# Mutating a minibinder against a Paenibacillus DUF1292 protein

The target was a DUF1292 domain-containing protein from Paenibacillus, and the sequence used may cover just one of its domains.

Target sequence: MSPQRGTKLKEKYGKFIELTSGDGSETAYRIMSEFQLGEHYYAALQSEAMREEGEVEMLRLVVGGEELQLENIESDEEWETAAEAYDTLCFDEHDS

Starting minibinder, 64 residues: HLPYSEELRRAERESKELLEELRRQGFNATGGIRRLKNGRVRITVLASRDGKLYAYIFPARLEQ

Modelled complex:
């Protein structure tokens, strides 16, 4: 199953999305990637703290309704599959 | 399942309470937990309404 690049989140929010943290402050997350993989649409987001640690937050988006909705990926298998798709897209950018 | 700690137990309780409250207020909300490096855990509550997106992060540590 091959990931297909999308721009649904970037077209709505630009390069960064600001999210409210648990203490009420806003944190900017860079939209590192977004793509369709099978029945699900995924995004990789990265805050400054995550960038310093070399991490991303991989999330699902529900795009079939009136609004975009974020969902957690609780399954380790699903997370790893989405992360592999993300790596594939990053590799293709360098080679293409 | 992750090894429990009091910090993790508190984070789970607080995040679940927030998730329930957000849903009562009409947000589309979900929660999840992810194991990170060095015994860290991240609980994330994600919510949306009226085209706005929210992420609430509850960090915790597993038992040492």
């Amino acid at each position: 199953m091959s990931p297909q690049r999308g721009t649904k989140l970037k077209e709505k929010y630009g390069k960064f999305i600001e999210l409210t943290s648990g203490d009420g402050s806003e944190t900017a997350y860079r939209i590192m990637s977004e793509f369709q993989l099978g029945e699900h649409y995924y995004a990789a987001l990265q805050s400054e703290a995550m960038r310093e640690e070399g991490e991303v937050e991989m999330l699902r988006l529900v795009v079939g309704g009136e609004e975009l909705q974020l969902e957690n990926i609780e399954s380790d298998e699903e997370w790893e599959t989405a992360a592999e798709a993300y790596d594939t897209l990053c590799f293709d950018e360098h080679d293409s | 399942h992750l090894p429990y700690s009091e910090e993790l137990r508190r984070a789970e309780r607080e995040s679940k309470e927030l998730l329930e409250e957000l849903r009562r207020q009409g947000f589309n909300a979900t929660g999840g937990i992810r194991r990170l490096k060095n015994g860290r855990v991240r609980i994330t509550v994600l919510a949306s309404r009226d085209g706005k997106l929210y992420a609430y992060i509850f960090p915790a540590r597993l038992e040492q």

The site on the target included strands carrying the hydrophobic Ile17, Leu19, Leu59 and Leu70. Around them lay the aromatic Tyr13 and Trp79, the polar Thr20 and Asn72, and acidic residues such as Glu53, Glu57 and Asp76.

Each design was made from the best one so far, the incumbent, and compared with it. Every structure, gain, loss and tie described here was computed, not measured.

## 1. Arginine 34 to leucine

The starting binder could not be placed reliably on the target, so Arg34, in its first strand, had no assignable partners. Replacing it with leucine was computed to be unfavorable. The placement remained uncertain, leaving no contacts to explain the result, though losing a positive charge may have hurt against so acidic a target.

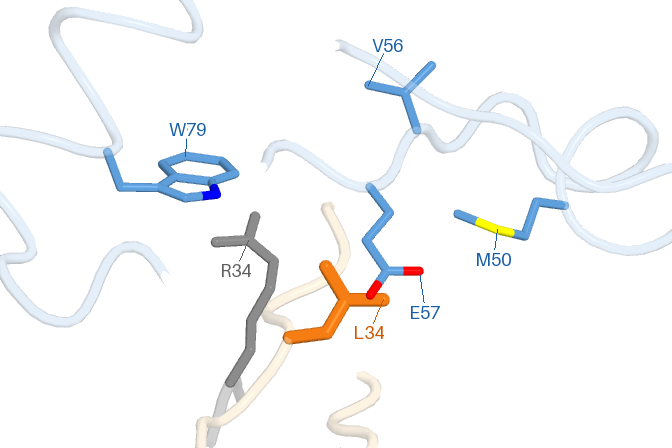
Arginine 34 (gray) to leucine (orange), with the target's Met50, Val56, Glu57 and Trp79 in blue. Dashes in these pictures mark polar contacts in a single prediction; the text counts only contacts that most of the models share.

## 2. Glycine 32 to isoleucine, arginine 34 to glutamine

Both mutations fell in the binder's first strand, at positions with no established contacts. The pair was predicted to bind worse. Again no dependable complex emerged, and the cost could have come from the added bulk, the lost charge or both.

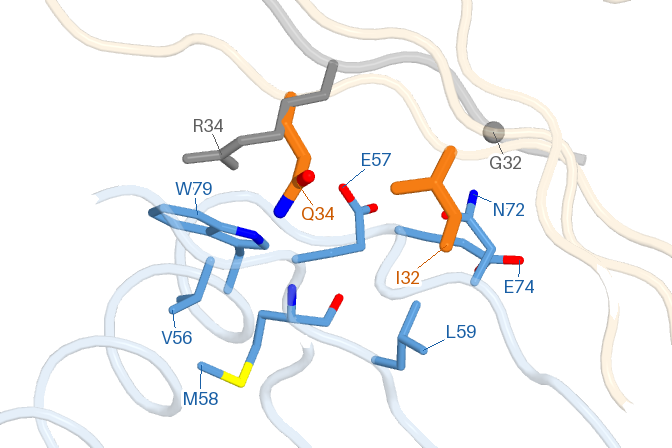
Glycine 32 to isoleucine and arginine 34 to glutamine, with target residues including Glu57, Leu59, Asn72 and Trp79.

## 3. Alanine 55 to serine

Ala55, in the binder's third strand and without known partners, gained a hydroxyl group. Predicted binding was about the same, and the starting design stayed the incumbent. This variant did have a defined placement, with Ser55 against the target's Leu19 and its backbone hydrogen-bonded to that of Thr20. Such a backbone bond needs no hydroxyl, which may be why serine offered no advantage.

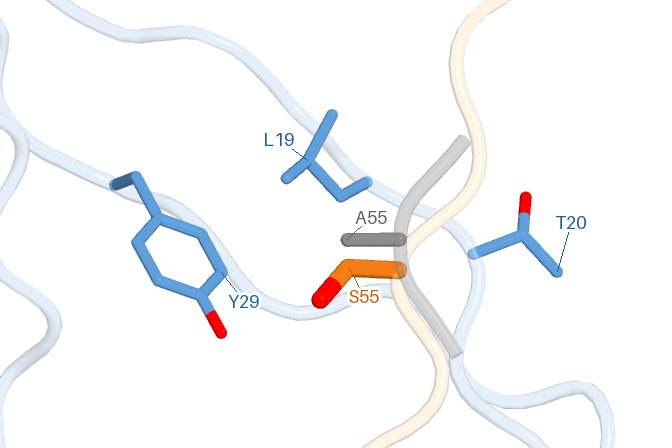
Alanine 55 to serine, with the target's Leu19, Thr20 and Tyr29.

## 4. Tyrosine 54 to glutamine

Next door, the binder's Tyr54, whose contacts were also unknown, traded its aromatic ring for a flexible amide. The mutation was computed to be roughly neutral and was not kept. With neither version reliably positioned, the tie revealed little about this residue.

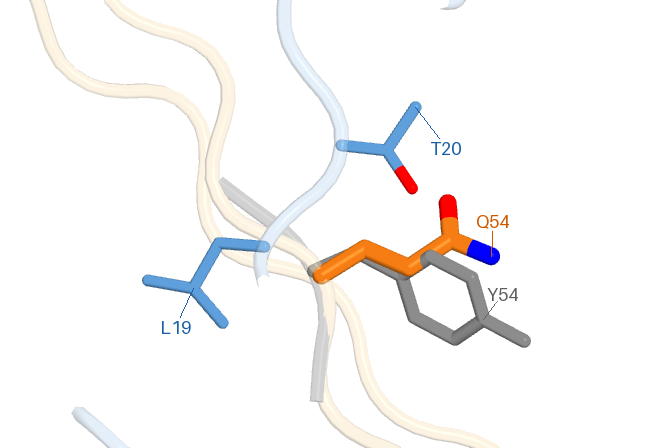
Tyrosine 54 to glutamine, with the target's Leu19 and Thr20.

## 5. Serine 48 to threonine, leucine 53 to phenylalanine

Ser48 lay in the binder's second strand and Leu53 in its third, neither with settled contacts. This design was predicted to bind better and became the incumbent.

The binder now had a clear position. Its Phe53 nestled among the target's Tyr13, Ile17, Leu19, Leu68 and Leu70, and formed a backbone-to-backbone hydrogen bond with Thr20. Its Thr48 rested on the target's Gln69 and hydrogen-bonded to the backbone of Leu70. A broad ring plausibly suited the hydrophobic patch, while threonine favors strands and retains a hydroxyl, but this comparison could not divide the credit.

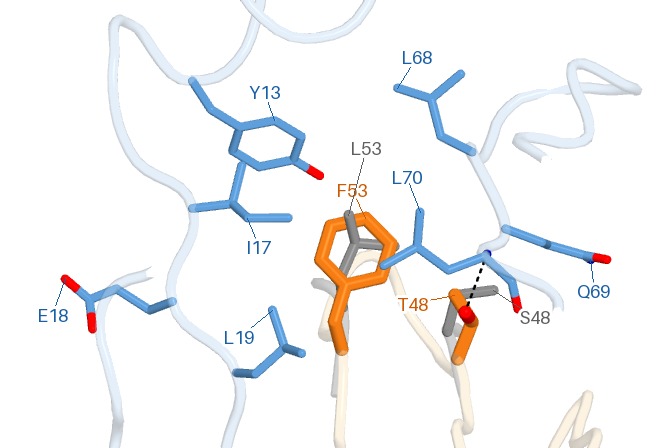
Serine 48 to threonine and leucine 53 to phenylalanine, with target residues including Tyr13, Leu19, Gln69 and Leu70.

## 6. Arginine 34 to tyrosine, arginine 42 to lysine

In the new incumbent, Arg34 formed a salt bridge with the target's Asp76 and lay against Trp79. The binder's Arg42, in the second strand, paired with the target's Glu55 and Glu57. Changing both arginines was computed to be unfavorable, and the binder's placement became uncertain again. Tyrosine cannot form a salt bridge, and lysine offers fewer hydrogen bonds than arginine, so either could have contributed.

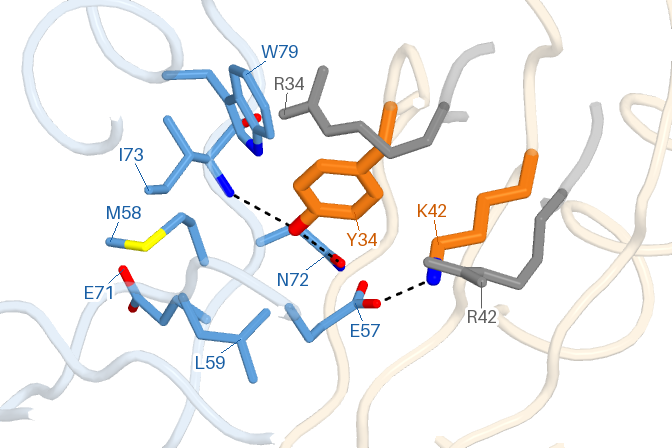
Arginine 34 to tyrosine and arginine 42 to lysine, with target residues including Glu57, Asn72 and Trp79.

## 7. Arginine 34 to methionine

Here the binder's Arg34, partner of the target's Asp76 and Trp79, was changed alone. The methionine version was predicted to bind worse, with no trustworthy complex. Methionine is long and flexible but uncharged, which suggested that the charge mattered. The designs carrying leucine, glutamine or tyrosine here fitted that reading.

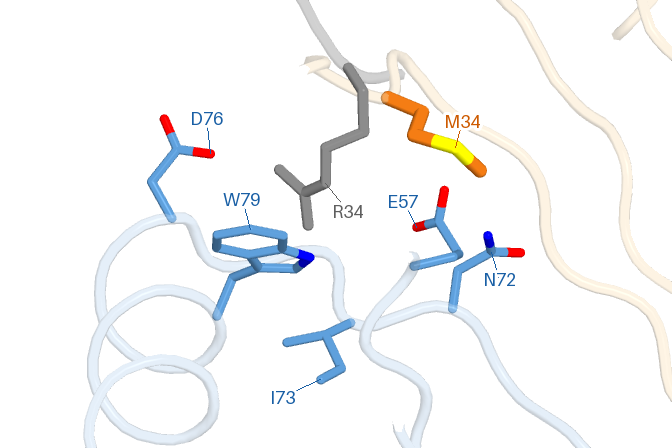
Arginine 34 to methionine, overlaid on the incumbent's pose, with target residues including Asp76 and Trp79.

## 8. Leucine 46 to isoleucine

Leu46, in the binder's second strand, touched the target's Leu59 and Asn72. With its isomer in that place, the design was predicted to bind far better and took over as incumbent.

Ile46 kept those partners and also reached the target's Leu70. Elsewhere, the binder's Asn28 and Thr44 gained hydrogen bonds to the target's Glu71 and Asn72, respectively, and its Leu36 met the target's Glu55. Isoleucine branches closer to the backbone and favors strands, so it may have both fitted the hydrophobic surface better and steadied the sheet.

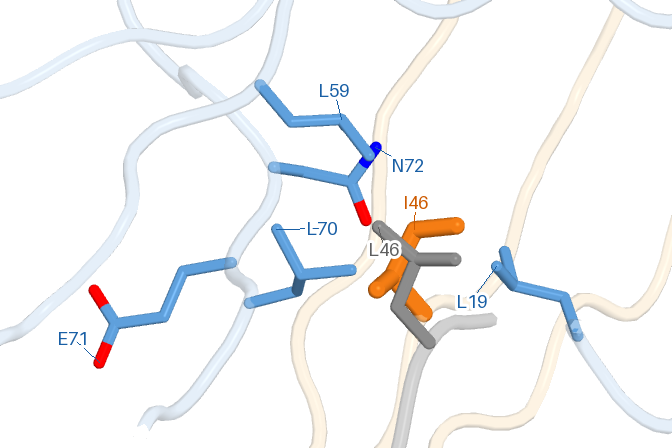
Leucine 46 to isoleucine, with target residues including Leu59, Leu70 and Asn72.

## 9. Glycine 31 to tyrosine

Gly31, in the binder's first strand, only grazed the target's Asn72 and Glu74. Tyrosine there was computed to be favorable and was carried forward.

Tyr31 hydrogen-bonded through its backbone to the target's Asn72, while the binder's Thr44 switched its hydrogen bond from Asn72 to the target's Glu57. The ring itself had no evident target partner, so the benefit may have come from replacing a flexible glycine within a strand.

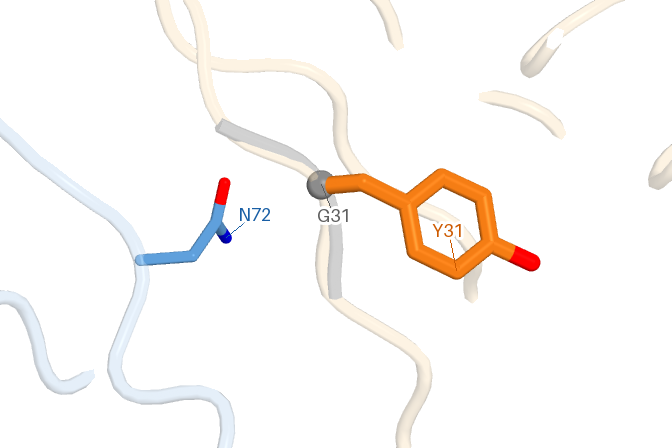
Glycine 31 to tyrosine, with the target's Asn72.

## 10. Aspartate 50 to arginine

The binder's Asp50 sat in a loop, in marginal contact with the target's Glu67. Reversing its charge left predicted binding essentially unchanged, and the incumbent stood. Arg50 made a backbone hydrogen bond to Glu67 but no salt bridge, suggesting that merely putting a positive charge near an acid was not enough.

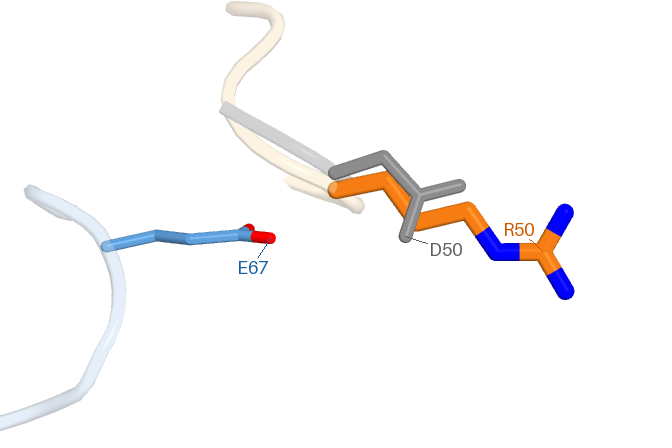
Aspartate 50 to arginine, with the target's Glu67.

## 11. Glycine 39 to asparagine

Gly39, in another binder loop, had no lasting contact with the target. Asparagine was computed to make little difference and was not adopted. It also stayed clear of the target, and since both residues suit turns, the loop probably tolerated either.

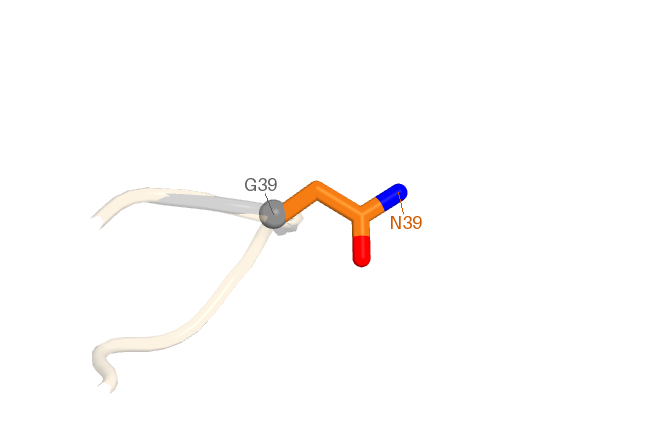
Glycine 39 to asparagine, with no target residue near enough to draw.

## 12. Valine 45 to leucine, tyrosine 54 to glutamate

Val45, in the binder's second strand, brushed the target's Asn72, while its Tyr54 leaned on the target's Thr20. Together, the mutations were computed to be strongly unfavorable.

Leu45 still only brushed Asn72, and Glu54 scarcely reached Thr20. The binder's Asn28 and Tyr31 lost their hydrogen bonds to the target's Glu71 and Asn72, respectively. Its Thr30 stopped packing against Asn72, although Thr30 and Thr44 gained backbone hydrogen bonds to that residue. Swapping a ring for a negative charge may have suited the acidic target poorly, and leucine may have disturbed the sheet, but neither was tested alone.

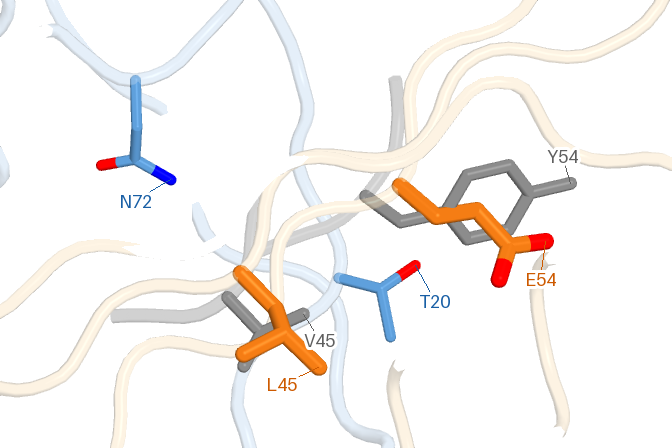
Valine 45 to leucine and tyrosine 54 to glutamate, with the target's Thr20 and Asn72.

## 13. Glycine 32 to leucine, aspartate 50 to tyrosine

The binder's Gly32 and Asp50 made only glancing contact with the target's Asn72 and Glu67, respectively. Enlarging both gave a design predicted to bind far worse, with no reliable placement. Position 50 had tolerated arginine, whereas isoleucine at 32 had also been part of an unfavorable pair. Crowding at 32 was therefore a plausible cause, though an unproven one.

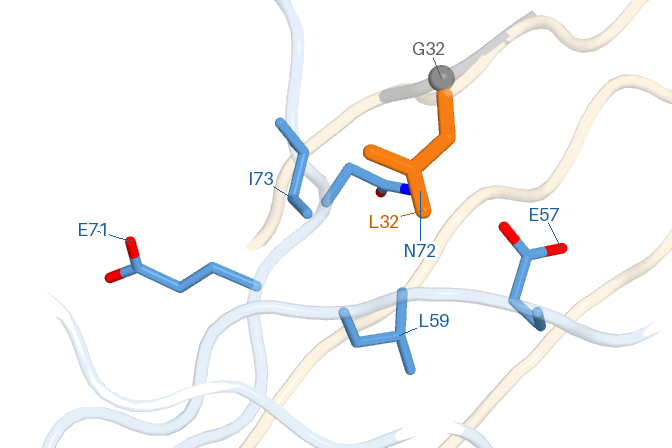
Glycine 32 to leucine, overlaid on the incumbent's pose, with target residues including Glu57, Leu59 and Asn72.

## 14. Isoleucine 43 to alanine

Ile43, in the binder's second strand, made no persistent contact with the target. Trimming it to alanine was computed to be unfavorable. Ala43 likewise had no target partner, and the binder's Lys37 even gained hydrogen bonds to the target's Gly54 and Glu55. These contacts did not explain the decline; perhaps isoleucine supported the binder's own core.

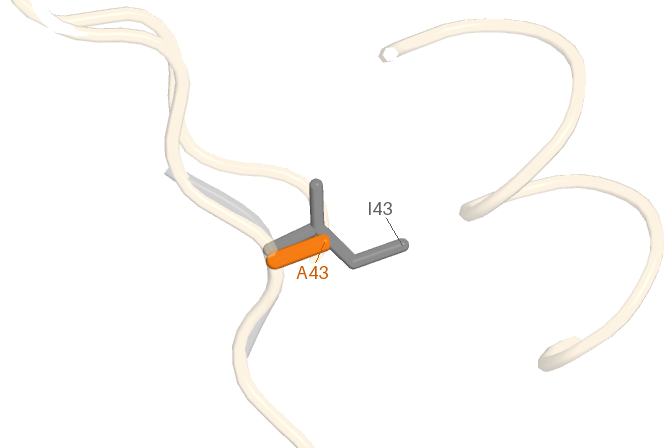
Isoleucine 43 to alanine, with no target residue close enough to show.

## 15. Phenylalanine 53 to alanine

The binder's Phe53 lay against the target's Tyr13, Ile17, Leu19, Leu68, Gln69 and Leu70. Without the ring, the design was predicted to bind worse.

Ala53 kept the backbone bond to the target's Thr20 but none of that packing. The binder's Asn28 lost hold of the target's Gln69, and its Thr48 touched the target's Leu70 instead of hydrogen-bonding to it. Backbone pairing apparently could not make up for leaving the hydrophobic patch uncovered.

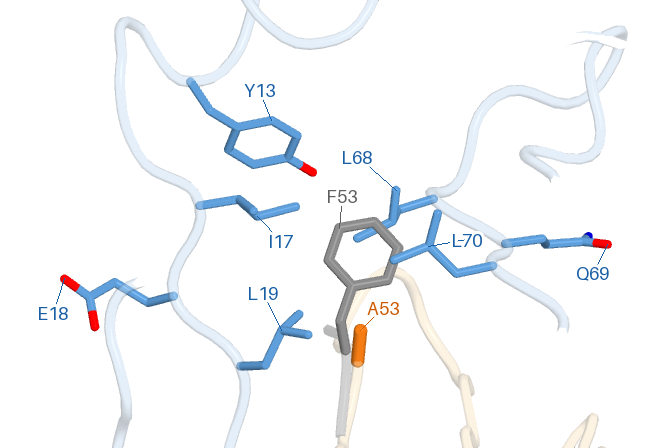
Phenylalanine 53 to alanine, with target residues including Tyr13, Ile17, Leu19, Leu68 and Leu70.

## 16. Leucine 36 to valine, tyrosine 54 to valine

Leu36, in the binder's first strand, by now only skimmed the target's Glu55, while its Tyr54 rested on the target's Thr20. With valine at both positions, predicted binding was far worse.

Val36 packed against Glu55, but Val54 hardly met Thr20. The binder's Tyr31 lost its backbone bond to the target's Asn72, and its Thr30 exchanged packing there for a backbone bond. Its Arg42 traded a hydrogen bond to the target's Val56 for a salt bridge with Glu55, and its Lys37 gained a bond to the backbone of the target's Glu53. The resemblance to design 12 pointed toward the loss of Tyr54, although a cost from Val36 could not be excluded.

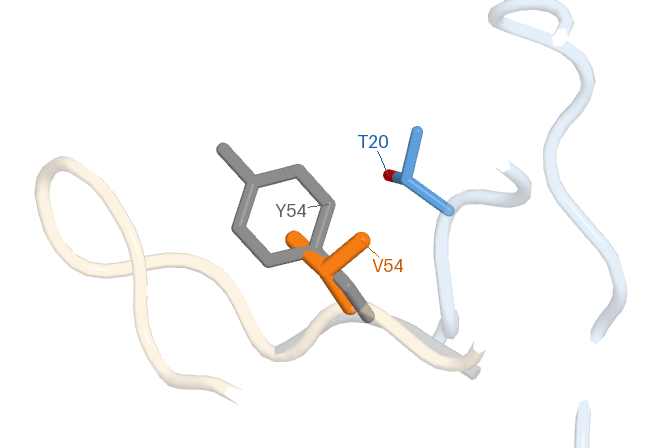
Tyrosine 54 to valine, with the target's Thr20.

## The best design and what the predictions favor

Design 9 finished as the best, predicted to bind far better than the start and with a confidently modelled interface. It carried glycine 31 to tyrosine, leucine 46 to isoleucine, serine 48 to threonine and leucine 53 to phenylalanine.

Final sequence: HLPYSEELRRAERESKELLEELRRQGFNATYGIRRLKNGRVRITVIATRDGKFYAYIFPARLEQ

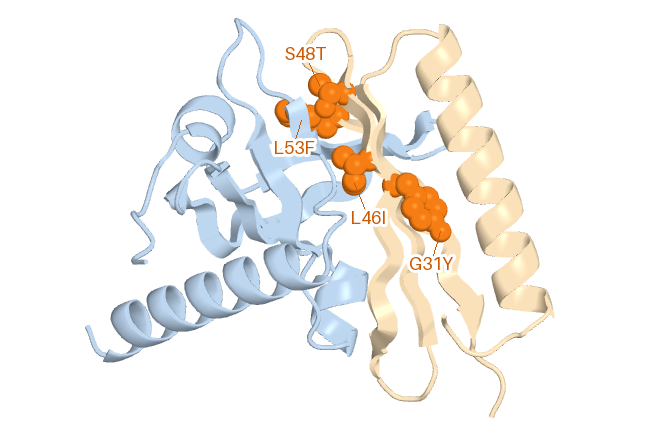
The final complex, with the target pale blue, the binder pale orange and side chains that differ from the start as orange spheres.

The predictions favor a binder sheet with a hydrophobic center: a large ring such as phenylalanine at 53 for the target's patch around Leu19, and isoleucine rather than leucine at 46 for Leu59 and Leu70. Around it, they favor small polar side chains, with the binder's Asn28, Thr30 and Thr48 hydrogen-bonding along the target's Gln69 to Asn72, and its Thr44 to Glu57. Backbone bonds join the binder's Phe53 and Ala55 to the target's Thr20, and its Tyr31, preferred over glycine, to Asn72.

Positive charge appears useful where it has a partner, as the binder's Arg34, Arg40 and Arg42 do in the target's Asp76, Glu53 and Glu57, though only Arg34 was tested alone.

The predictions argue against neutralizing the binder's Arg34 or cutting Phe53 or Ile43 down to alanine. More tentatively, they favor keeping glycine at 32 and tyrosine at 54: those warnings rest on paired mutations, and glutamine at 54 was neutral before the binder had a defined position.